# Antibody substitutions against a nuclease associated modular domain-containing protein

The target was a nuclease associated modular domain-containing protein: MRVKIVKSPDRKKKFRAILEDGRTVDFGASGYSDYTKHKNPSRMRSYVLRHGGRVPKRTIAERDPERIHKMMLDVTSSDKEDWKKSGIDGAGFWSRWYLWGHPTFEGAKKIISKKFGLSFV

The starting Fv, with its heavy chain (HC) and light chain (LC) each numbered sequentially, was: VH: EVQLLESGGGLVQPGGSLRLSCAASGITLYSKYYTYWVRQAPGKGLEWIGSINGLDGSTTYYADSAKGRFTISRDNSKNTLYLQMNSLRAEDTAVYYCARPLSRGNLAVSLWGQGTLVTVSS VL: DIQMTQSPSSLSASVGDRVTITCQASESISIYGLAWYQQKPGKAPKLLIYRASSLQSGVPSRFSGSGSGTDFTLTISSLQPEDFATYYCQQVNVFDPALLTFGGGTKVEIK

Co-folded model of the target and the binder:
Amino acid sequence: MRVKIVKSPDRKKKFRAILEDGRTVDFGASGYSDYTKHKNPSRMRSYVLRHGGRVPKRTIAERDPERIHKMMLDVTSSDKEDWKKSGIDGAGFWSRWYLWGHPTFEGAKKIISKKFGLSFV
Amino acid sequence: EVQLLESGGGLVQPGGSLRLSCAASGITLYSKYYTYWVRQAPGKGLEWIGSINGLDGSTTYYADSAKGRFTISRDNSKNTLYLQMNSLRAEDTAVYYCARPLSRGNLAVSLWGQGTLVTVSS
Amino acid sequence: DIQMTQSPSSLSASVGDRVTITCQASESISIYGLAWYQQKPGKAPKLLIYRASSLQSGVPSRFSGSGSGTDFTLTISSLQPEDFATYYCQQVNVFDPALLTFGGGTKVEIK
Repeated sequence: MRVKIVKSPDRKKKFRAILEDGRTVDFGASGYSDYTKHKNPSRMRSYVLRHGGRVPKRTIAERDPERIHKMMLDVTSSDKEDWKKSGIDGAGFWSRWYLWGHPTFEGAKKIISKKFGLSFV
Repeated sequence: EVQLLESGGGLVQPGGSLRLSCAASGITLYSKYYTYWVRQAPGKGLEWIGSINGLDGSTTYYADSAKGRFTISRDNSKNTLYLQMNSLRAEDTAVYYCARPLSRGNLAVSLWGQGTLVTVSS
Repeated sequence: DIQMTQSPSSLSASVGDRVTITCQASESISIYGLAWYQQKPGKAPKLLIYRASSLQSGVPSRFSGSGSGTDFTLTISSLQPEDFATYYCQQVNVFDPALLTFGGGTKVEIK
């Protein structure tokens, strides 16, 4: 399935994901930072924990930024949100992967494409 | 009980103005669906003339045949869409429909009004 | 801008005939943005087919849609007297559905 990311027409949200089948998802609260802005793996880990990510205990103590980033890529389950392909119509999915999956938007798109088989236009 | 009802059509001279209304009942026009104006000249096909985004209401799009002459607006408190037509020409003679999607996650334009006739003649 | 070329512009057929109407886009389009409508005189268009091949609720199963890319087809497997109408294809950009593009229409007359 193809998807496009645009600026959200809802001023309270950063972005809109437009799914090829006509579904749209507004996500990312305006006025808050995200991983693409601060580029800080420790803050990204805090986001993942705060949003219910099932994070192994060993990853909580990790201090190497590159290892933190790599370990968090494997956290695909949440007690609070649906971060798997079944959740692509929810804001939690798009925030987790597009705003908090990689320090760049292009890197986030590659992660989403590889993990979930979506194609960005 | 979901319906769209156009009104305000009639006879107008070239260069004149007319405002059409599209009243929605059983459904809110304040939604993330686009609402469309589509016209049909007598004996001719369907022509898209403009659109408005349901949520922000400030985003409008127009066909080249309508740009600069037609303005789409919405009054959410009355659940009503408007088409202001200025500098009317004979080729604007048509039945004017308002239309929009009904189903979540479906782009298909399944809800249509009955249409209102605009005749531009000297 | 995408243009939709619909053919034929009119046809005559007998009750029970298989009728095929085609629509060609000027460039490749998504099946999710392709729809077919029926319009009878003095009435608004009625949605028949959406997403190129999905049958709208309440539409008889003799109507079917197919195609992808640039070429799309509406088929009526066994024409009925109530199928006298004009048929339109319509596309929309699935990522920016502001602009609708209609084909020129096909008038179906019964012999």

All structures and binding effects described here were computed, not measured.

## CDR-H2 and CDR-H3

The first variant combined HC L55→I in CDR-H2 with HC R104→S and G105→R in CDR-H3. L55 had grazed target R16, R104 had no stable contact, and G105 had brushed target D21, G22 and R23. Predicted binding improved, and this became the working design.

I55 now rested against target P9 and S104 stayed clear, while R105 lay along target R23 and formed a salt bridge with target D89. HC K32 traded one hydrogen bond to target T24 for a backbone bond to target R16, and HC Y33 bonded to the target G22 backbone. Arginine's reach plausibly helped despite the like charge nearby, although no substitution was isolated.

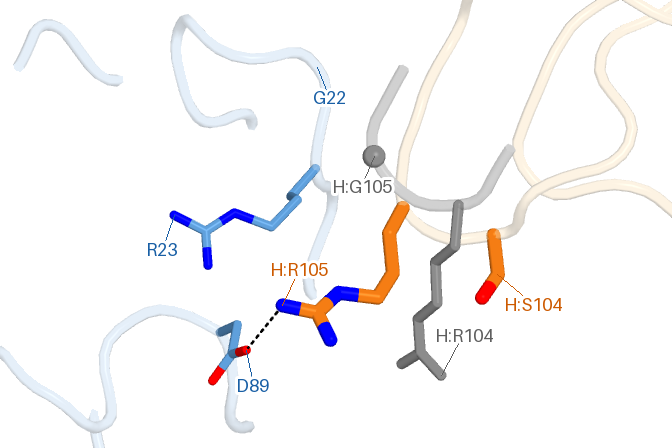
HC G105→R and R104→S near target G22, R23 and D89, with old side chains gray, new ones orange and target residues blue. Throughout, dashed lines are the polar contacts of just the one model drawn; the description keeps to bonds found in a majority of the models.

Next came HC N53→D, G57→P and A108→G. Of the old residues, only N53 had reached the target, lightly, at P9. The combination was predicted to be beneficial and was carried forward. The new residues added no contacts, but HC I55 extended to target D10, while the D89 salt bridge and both recently gained hydrogen bonds disappeared. Contacts hardly explain the gain; proline and glycine may have changed the loops' preferred shapes.

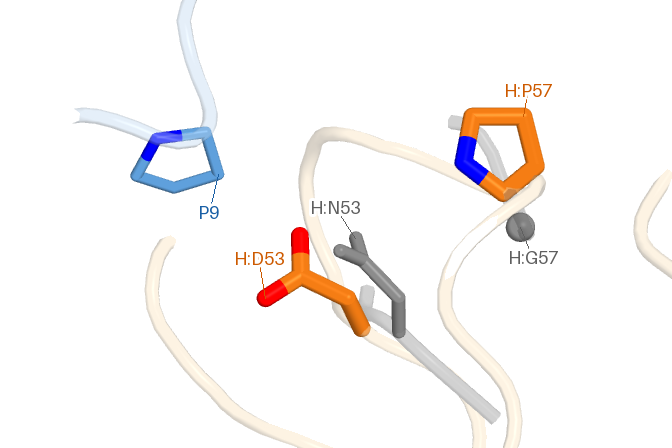
HC N53→D and G57→P, shown with target P9.

HC D53→E and D56→S altered two aspartates near target P9, which D53 had skimmed and D56 had pressed against. This variant was a poorer predicted binder and was dropped. E53 lost contact, S56 only grazed P9, and HC I55 left target D10. HC R105 regained its bridge to target D89, which apparently could not offset the looser CDR-H2 fit.

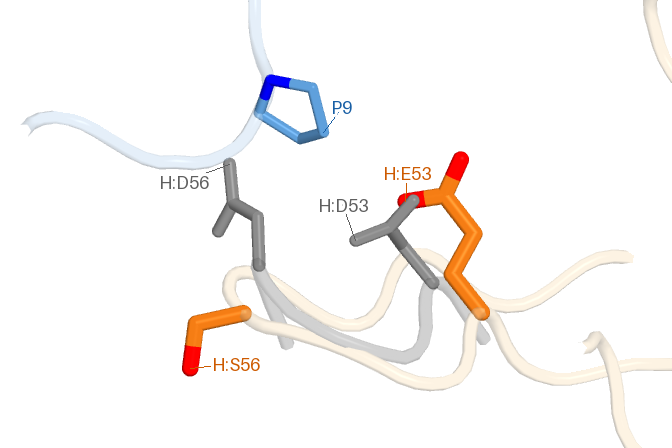
HC D56→S and D53→E beside target P9.

## The loops facing target E20 to R23

HC R105→S, HC L107→S and LC Y32→S (in CDR-L1) replaced side chains that had lain against target R23, G22 and the E20–D21 pair, respectively. Predicted binding fell sharply, and the working design stood. No reliable complex emerged, so new contacts could not be read. Three small serines probably left too little surface to cradle this stretch.

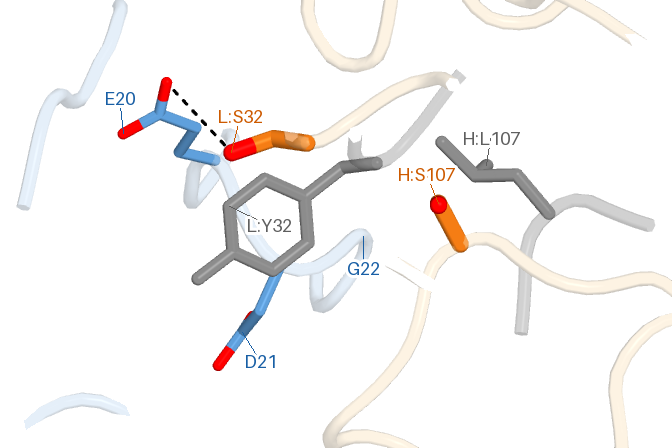
LC Y32→S and HC L107→S with target E20, D21 and G22.

Another variant carried HC I55→N, R105→E and N106→H. I55 had covered target P9 and D10, R105 had flanked target R23, and N106 had just reached target D21. The set was predicted to be strongly deleterious and was discarded.

N55 kept both contacts and added a hydrogen bond to target R16, and H106 still brushed D21. E105 only grazed D21 and R23. LC R51 bonded to the D21 backbone, but LC S30 lost its hydrogen bond to target E20. Glutamate might seem a natural partner for R23, yet the neighboring target acids may have repelled it.

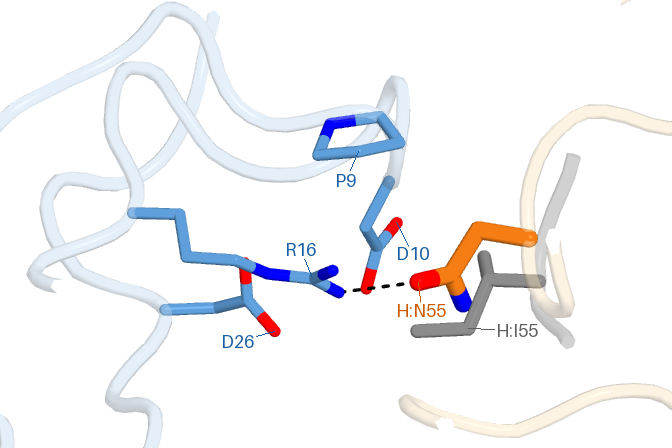
HC I55→N among target P9, D10, R16 and D26.

HC D56→E, R105→K and L107→N changed the residues resting on target P9, R23 and G22, respectively. The result was a much poorer predicted binder and was not kept. E56 stayed on P9, but K105 left R23 and merely skimmed target D21, N107 made only faint contacts, and HC K32 lost its hydrogen bond to the target T24 backbone. Lysine retained the charge but lacked arginine's flat guanidinium group, which can stack against another arginine.

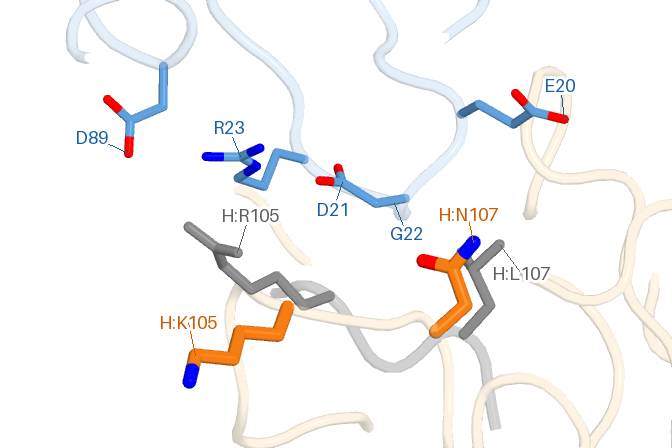
HC R105→K and L107→N near target E20 to R23 and D89.

The same positions, with the same starting contacts, then received branched hydrophobic residues: HC D56→V, R105→I and L107→V. Predicted binding was greatly reduced, leaving the working design unchanged. V56 shifted to target D10 and V107 to target D21, which I105 only brushed. HC Y33 met target R23 and HC D53 formed a salt bridge with target R16, but HC I55 lost both its contacts and HC K32 its backbone hydrogen bond. The antibody seemed to have settled into a less favorable position.

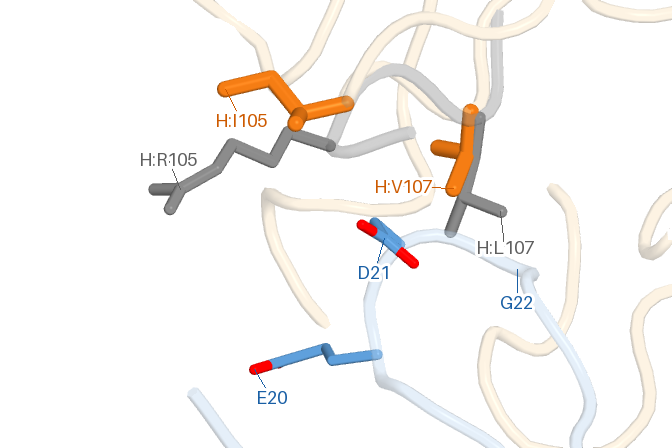
HC R105→I and L107→V with target E20, D21 and G22, the old binder overlaid on the new pose.

## The light-chain aromatics and the heavy-chain loops

HC D53→N and S104→L were paired with LC F95→L in CDR-L3. D53 and S104 had lightly touched target P9 and R23, whereas F95 had nestled among target R2, V3, K4, I18, E20 and V121. The variant was predicted to be highly deleterious and was set aside. It yielded no dependable binding geometry. F95 was the likeliest cause, since leucine cannot match a ring's broad face against hydrophobic residues and the aliphatic stems of charged ones.

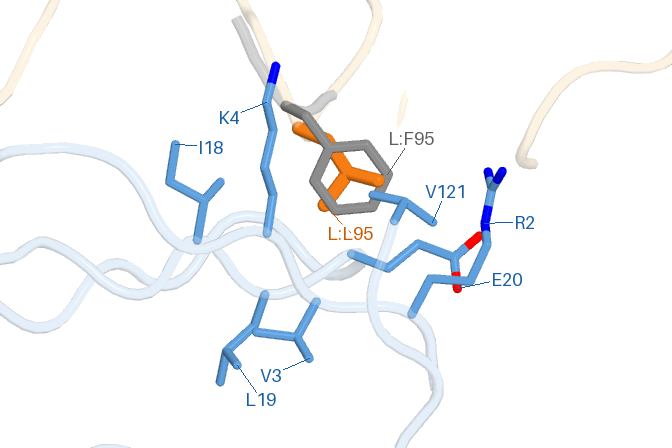
LC F95→L with target R2, V3, K4, I18, L19, E20 and V121.

HC R105→Y and LC Y32→I exchanged the arginine alongside target R23 and the tyrosine spanning target E20 and D21. Predicted binding dropped steeply, and neither was retained. Y105 only grazed D21, and I32 held E20 alone. The hydrogen bonds of HC K32 and LC S30 vanished, as did the contact between HC I55 and target D10. Weaker central packing may have unsettled the surrounding loops.

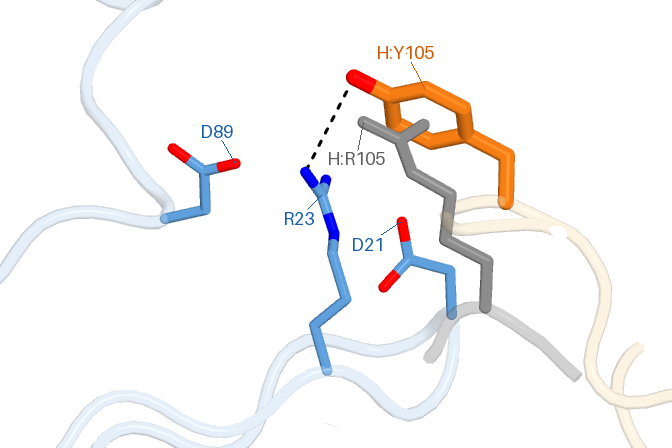
HC R105→Y near target D21, R23 and D89.

In CDR-H2, HC I55→L and D56→K replaced the isoleucine on target P9 and D10 and the aspartate on P9. This was a poorer predicted binder, so the working design remained. L55 preserved both contacts, while K56 scarcely met P9. A positive charge may have been unwelcome in a region that includes target R16, though the leucine could also have contributed.

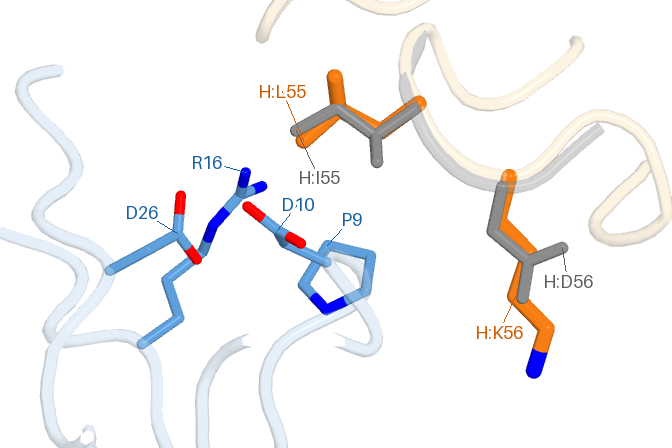
HC I55→L and D56→K with target P9, D10, R16 and D26.

The following variant joined HC D53→N with LC Y32→F and F95→N. D53 had brushed target P9, Y32 had covered target E20 and D21, and F95 had filled the patch around target I18. Predicted binding was severely reduced, and the variant was abandoned. The complex could not be placed with confidence. Small, polar asparagine was probably a poor stand-in for the F95 ring.

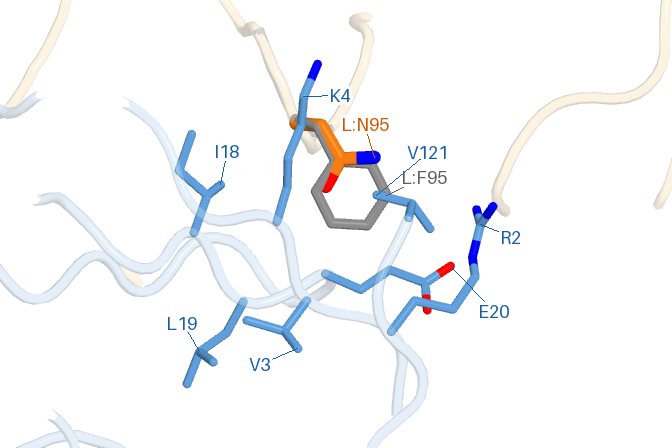
LC F95→N with target R2 to K4, I18 to E20 and V121, the variant overlaid on the earlier design's pose.

HC D56→S, R105→K and L107→I again addressed the residues on target P9, R23 and G22. Together they were predicted to be strongly deleterious and were not adopted. S56 and I107 kept their contacts, and HC D53 gained a salt bridge to target R16. However, K105 left R23 and HC K32 lost its bond to target T24. With the G22 contact intact this time, suspicion fell more squarely on the lysine.

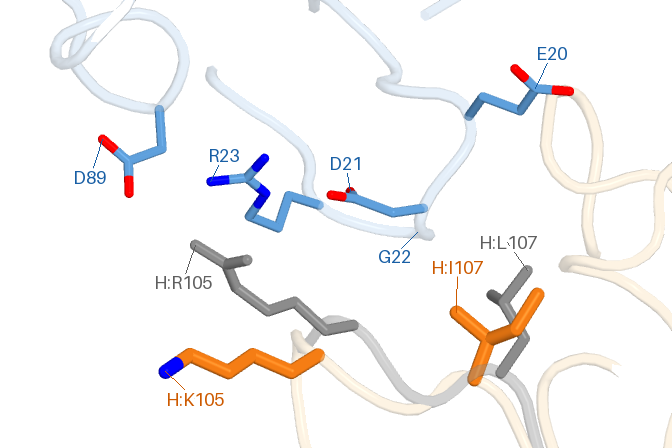
HC R105→K and L107→I beside target E20 to R23 and D89.

## The interface rim and neighboring contacts

LC R51→S in CDR-L2 and LC L99→E in CDR-L3 changed two residues without stable target contacts. R51 had bonded to the target D21 backbone in the starting design, but no longer did. The pair gave a better predicted binder and became the working design. Neither new residue engaged the target, so direct contacts do not explain the gain. Both made the antibody more negative, which may have suited a target rich in lysine and arginine.

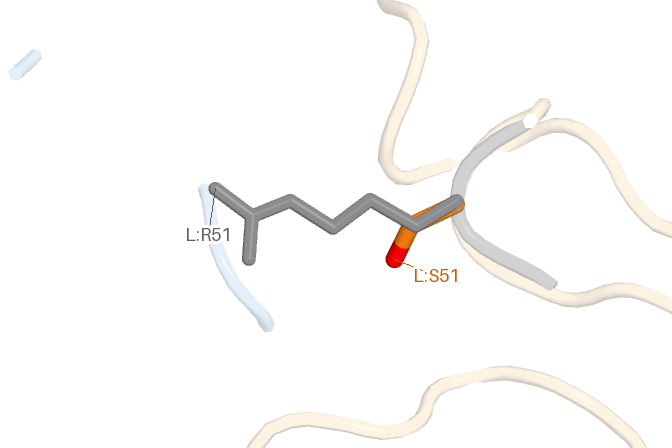
LC R51→S, with no target residue close enough to be drawn.

HC D56→I accompanied LC S30→N in CDR-L1. D56 now only skimmed target P9, while S30 both leaned on and hydrogen-bonded to target E20. Predicted binding was much reduced, and both were rejected. I56 sat more firmly on P9, and N30 kept the hydrogen bond but lost the packing. These small changes scarcely account for the drop; serine's compactness or aspartate's charge may have mattered.

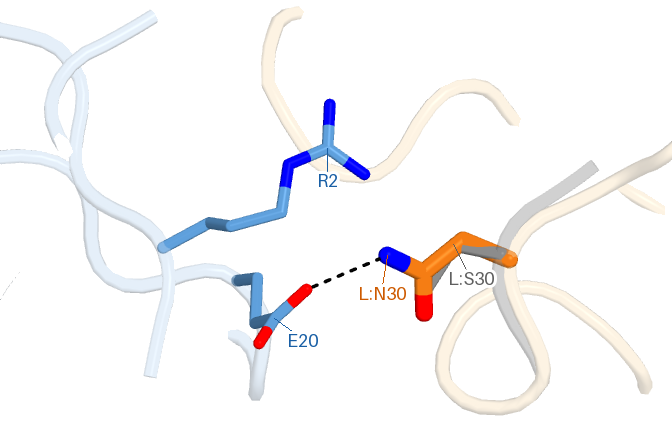
LC S30→N with target R2 and E20.

HC D56→H, HC S104→R and LC Y32→F altered two light contacts, with target P9 and R23, and the ring lying over target E20 and D21. The variant was a far poorer predicted binder and went no further.

H56 hydrogen-bonded to the P9 backbone, R104 made a backbone-to-backbone bond with R23, HC K32 added a bond to target T24, and F32 kept the tyrosine's contacts. But HC I55 came away from target P9 and D10, and HC R105 lost a salt bridge to D21 present in the working design. The extra hydrogen bonds apparently did not repay those losses.

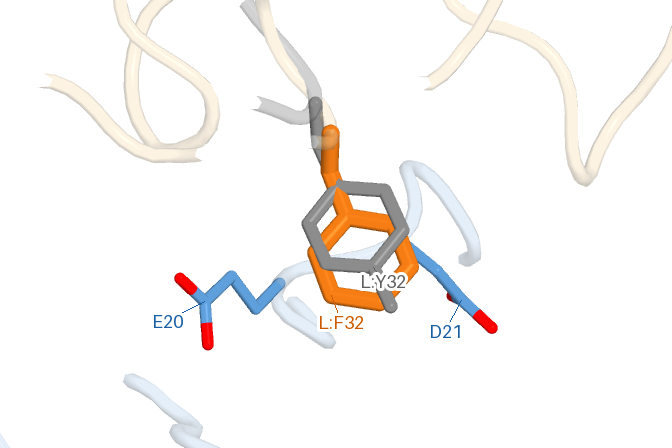
LC Y32→F against target E20 and D21.

HC I55→L, LC S51→R and LC E99→L restored three starting residues. I55 had rested on target P9 and D10, and the other two had no stable contacts. The reversions were predicted to be deleterious and were not kept. L55 held both contacts, R51 grazed target D21, and L99 stayed clear. This agreed with the earlier gain from the LC pair, although position 55 may have shared responsibility.

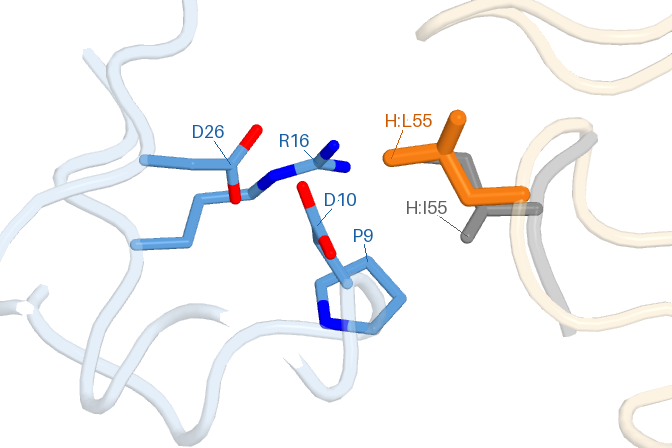
HC I55→L near target P9, D10, R16 and D26.

HC I55→R, HC N106→T and LC F95→M replaced the contact with target P9 and D10, a faint touch on target D21, and the ring beside target I18. Predicted binding declined steeply, and the working design was retained. No trustworthy pose was obtained. Flexible methionine may have failed to reproduce the ring's shape, though arginine at 55 could also have been disruptive.

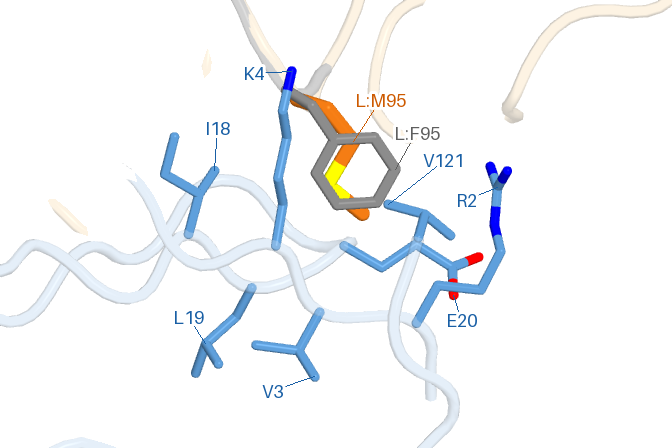
LC F95→M among target R2, V3, K4, I18, L19, E20 and V121.

## What the target wants from a binder

The best design carried HC N53→D, L55→I, G57→P, R104→S, G105→R and A108→G, plus LC R51→S and L99→E. It was a far better predicted binder than the start, with a confidently modelled interface.

Its sequence was: VH: EVQLLESGGGLVQPGGSLRLSCAASGITLYSKYYTYWVRQAPGKGLEWIGSIDGIDPSTTYYADSAKGRFTISRDNSKNTLYLQMNSLRAEDTAVYYCARPLSSRNLGVSLWGQGTLVTVSS VL: DIQMTQSPSSLSASVGDRVTITCQASESISIYGLAWYQQKPGKAPKLLIYSASSLQSGVPSRFSGSGSGTDFTLTISSLQPEDFATYYCQQVNVFDPAELTFGGGTKVEIK

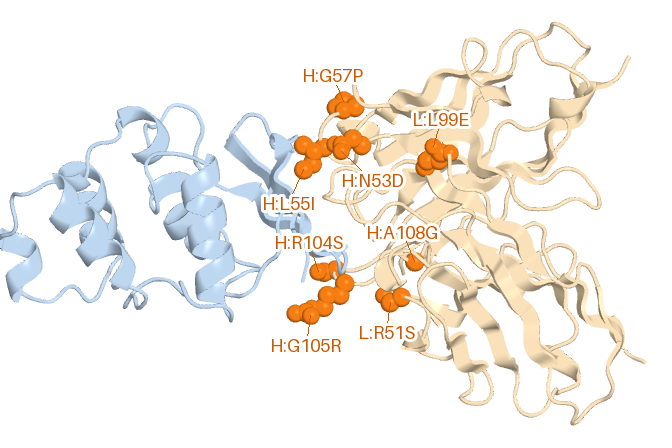
The whole final complex, with the target pale blue, the binder pale orange and side chains that differ from the start as orange spheres.

Every variant changed several residues, so individual preferences remain inferences. The predictions favored phenylalanine at LC 95, against the target strands bearing V3, K4 and I18; every variant replacing it lost a reliable pose. They also favored arginine at HC 105, lying along target R23 and pairing with target D21. No variant with another residue there came close, even with lysine.

Around these, the favored arrangement enclosed target E20 to G22 with a small hydrogen-bonding serine at LC 30, tyrosine at LC 32, valine at LC 94 and leucine at HC 107. HC K32 bonded to the target T24 backbone, and isoleucine at HC 55 covered target P9 and D10 beside the short, acidic HC D56, whose replacement never accompanied a predicted gain. At the rim, the predictions leaned toward less positive charge. They argued against shrinking the central side chains or trading established packing for an extra hydrogen bond or salt bridge.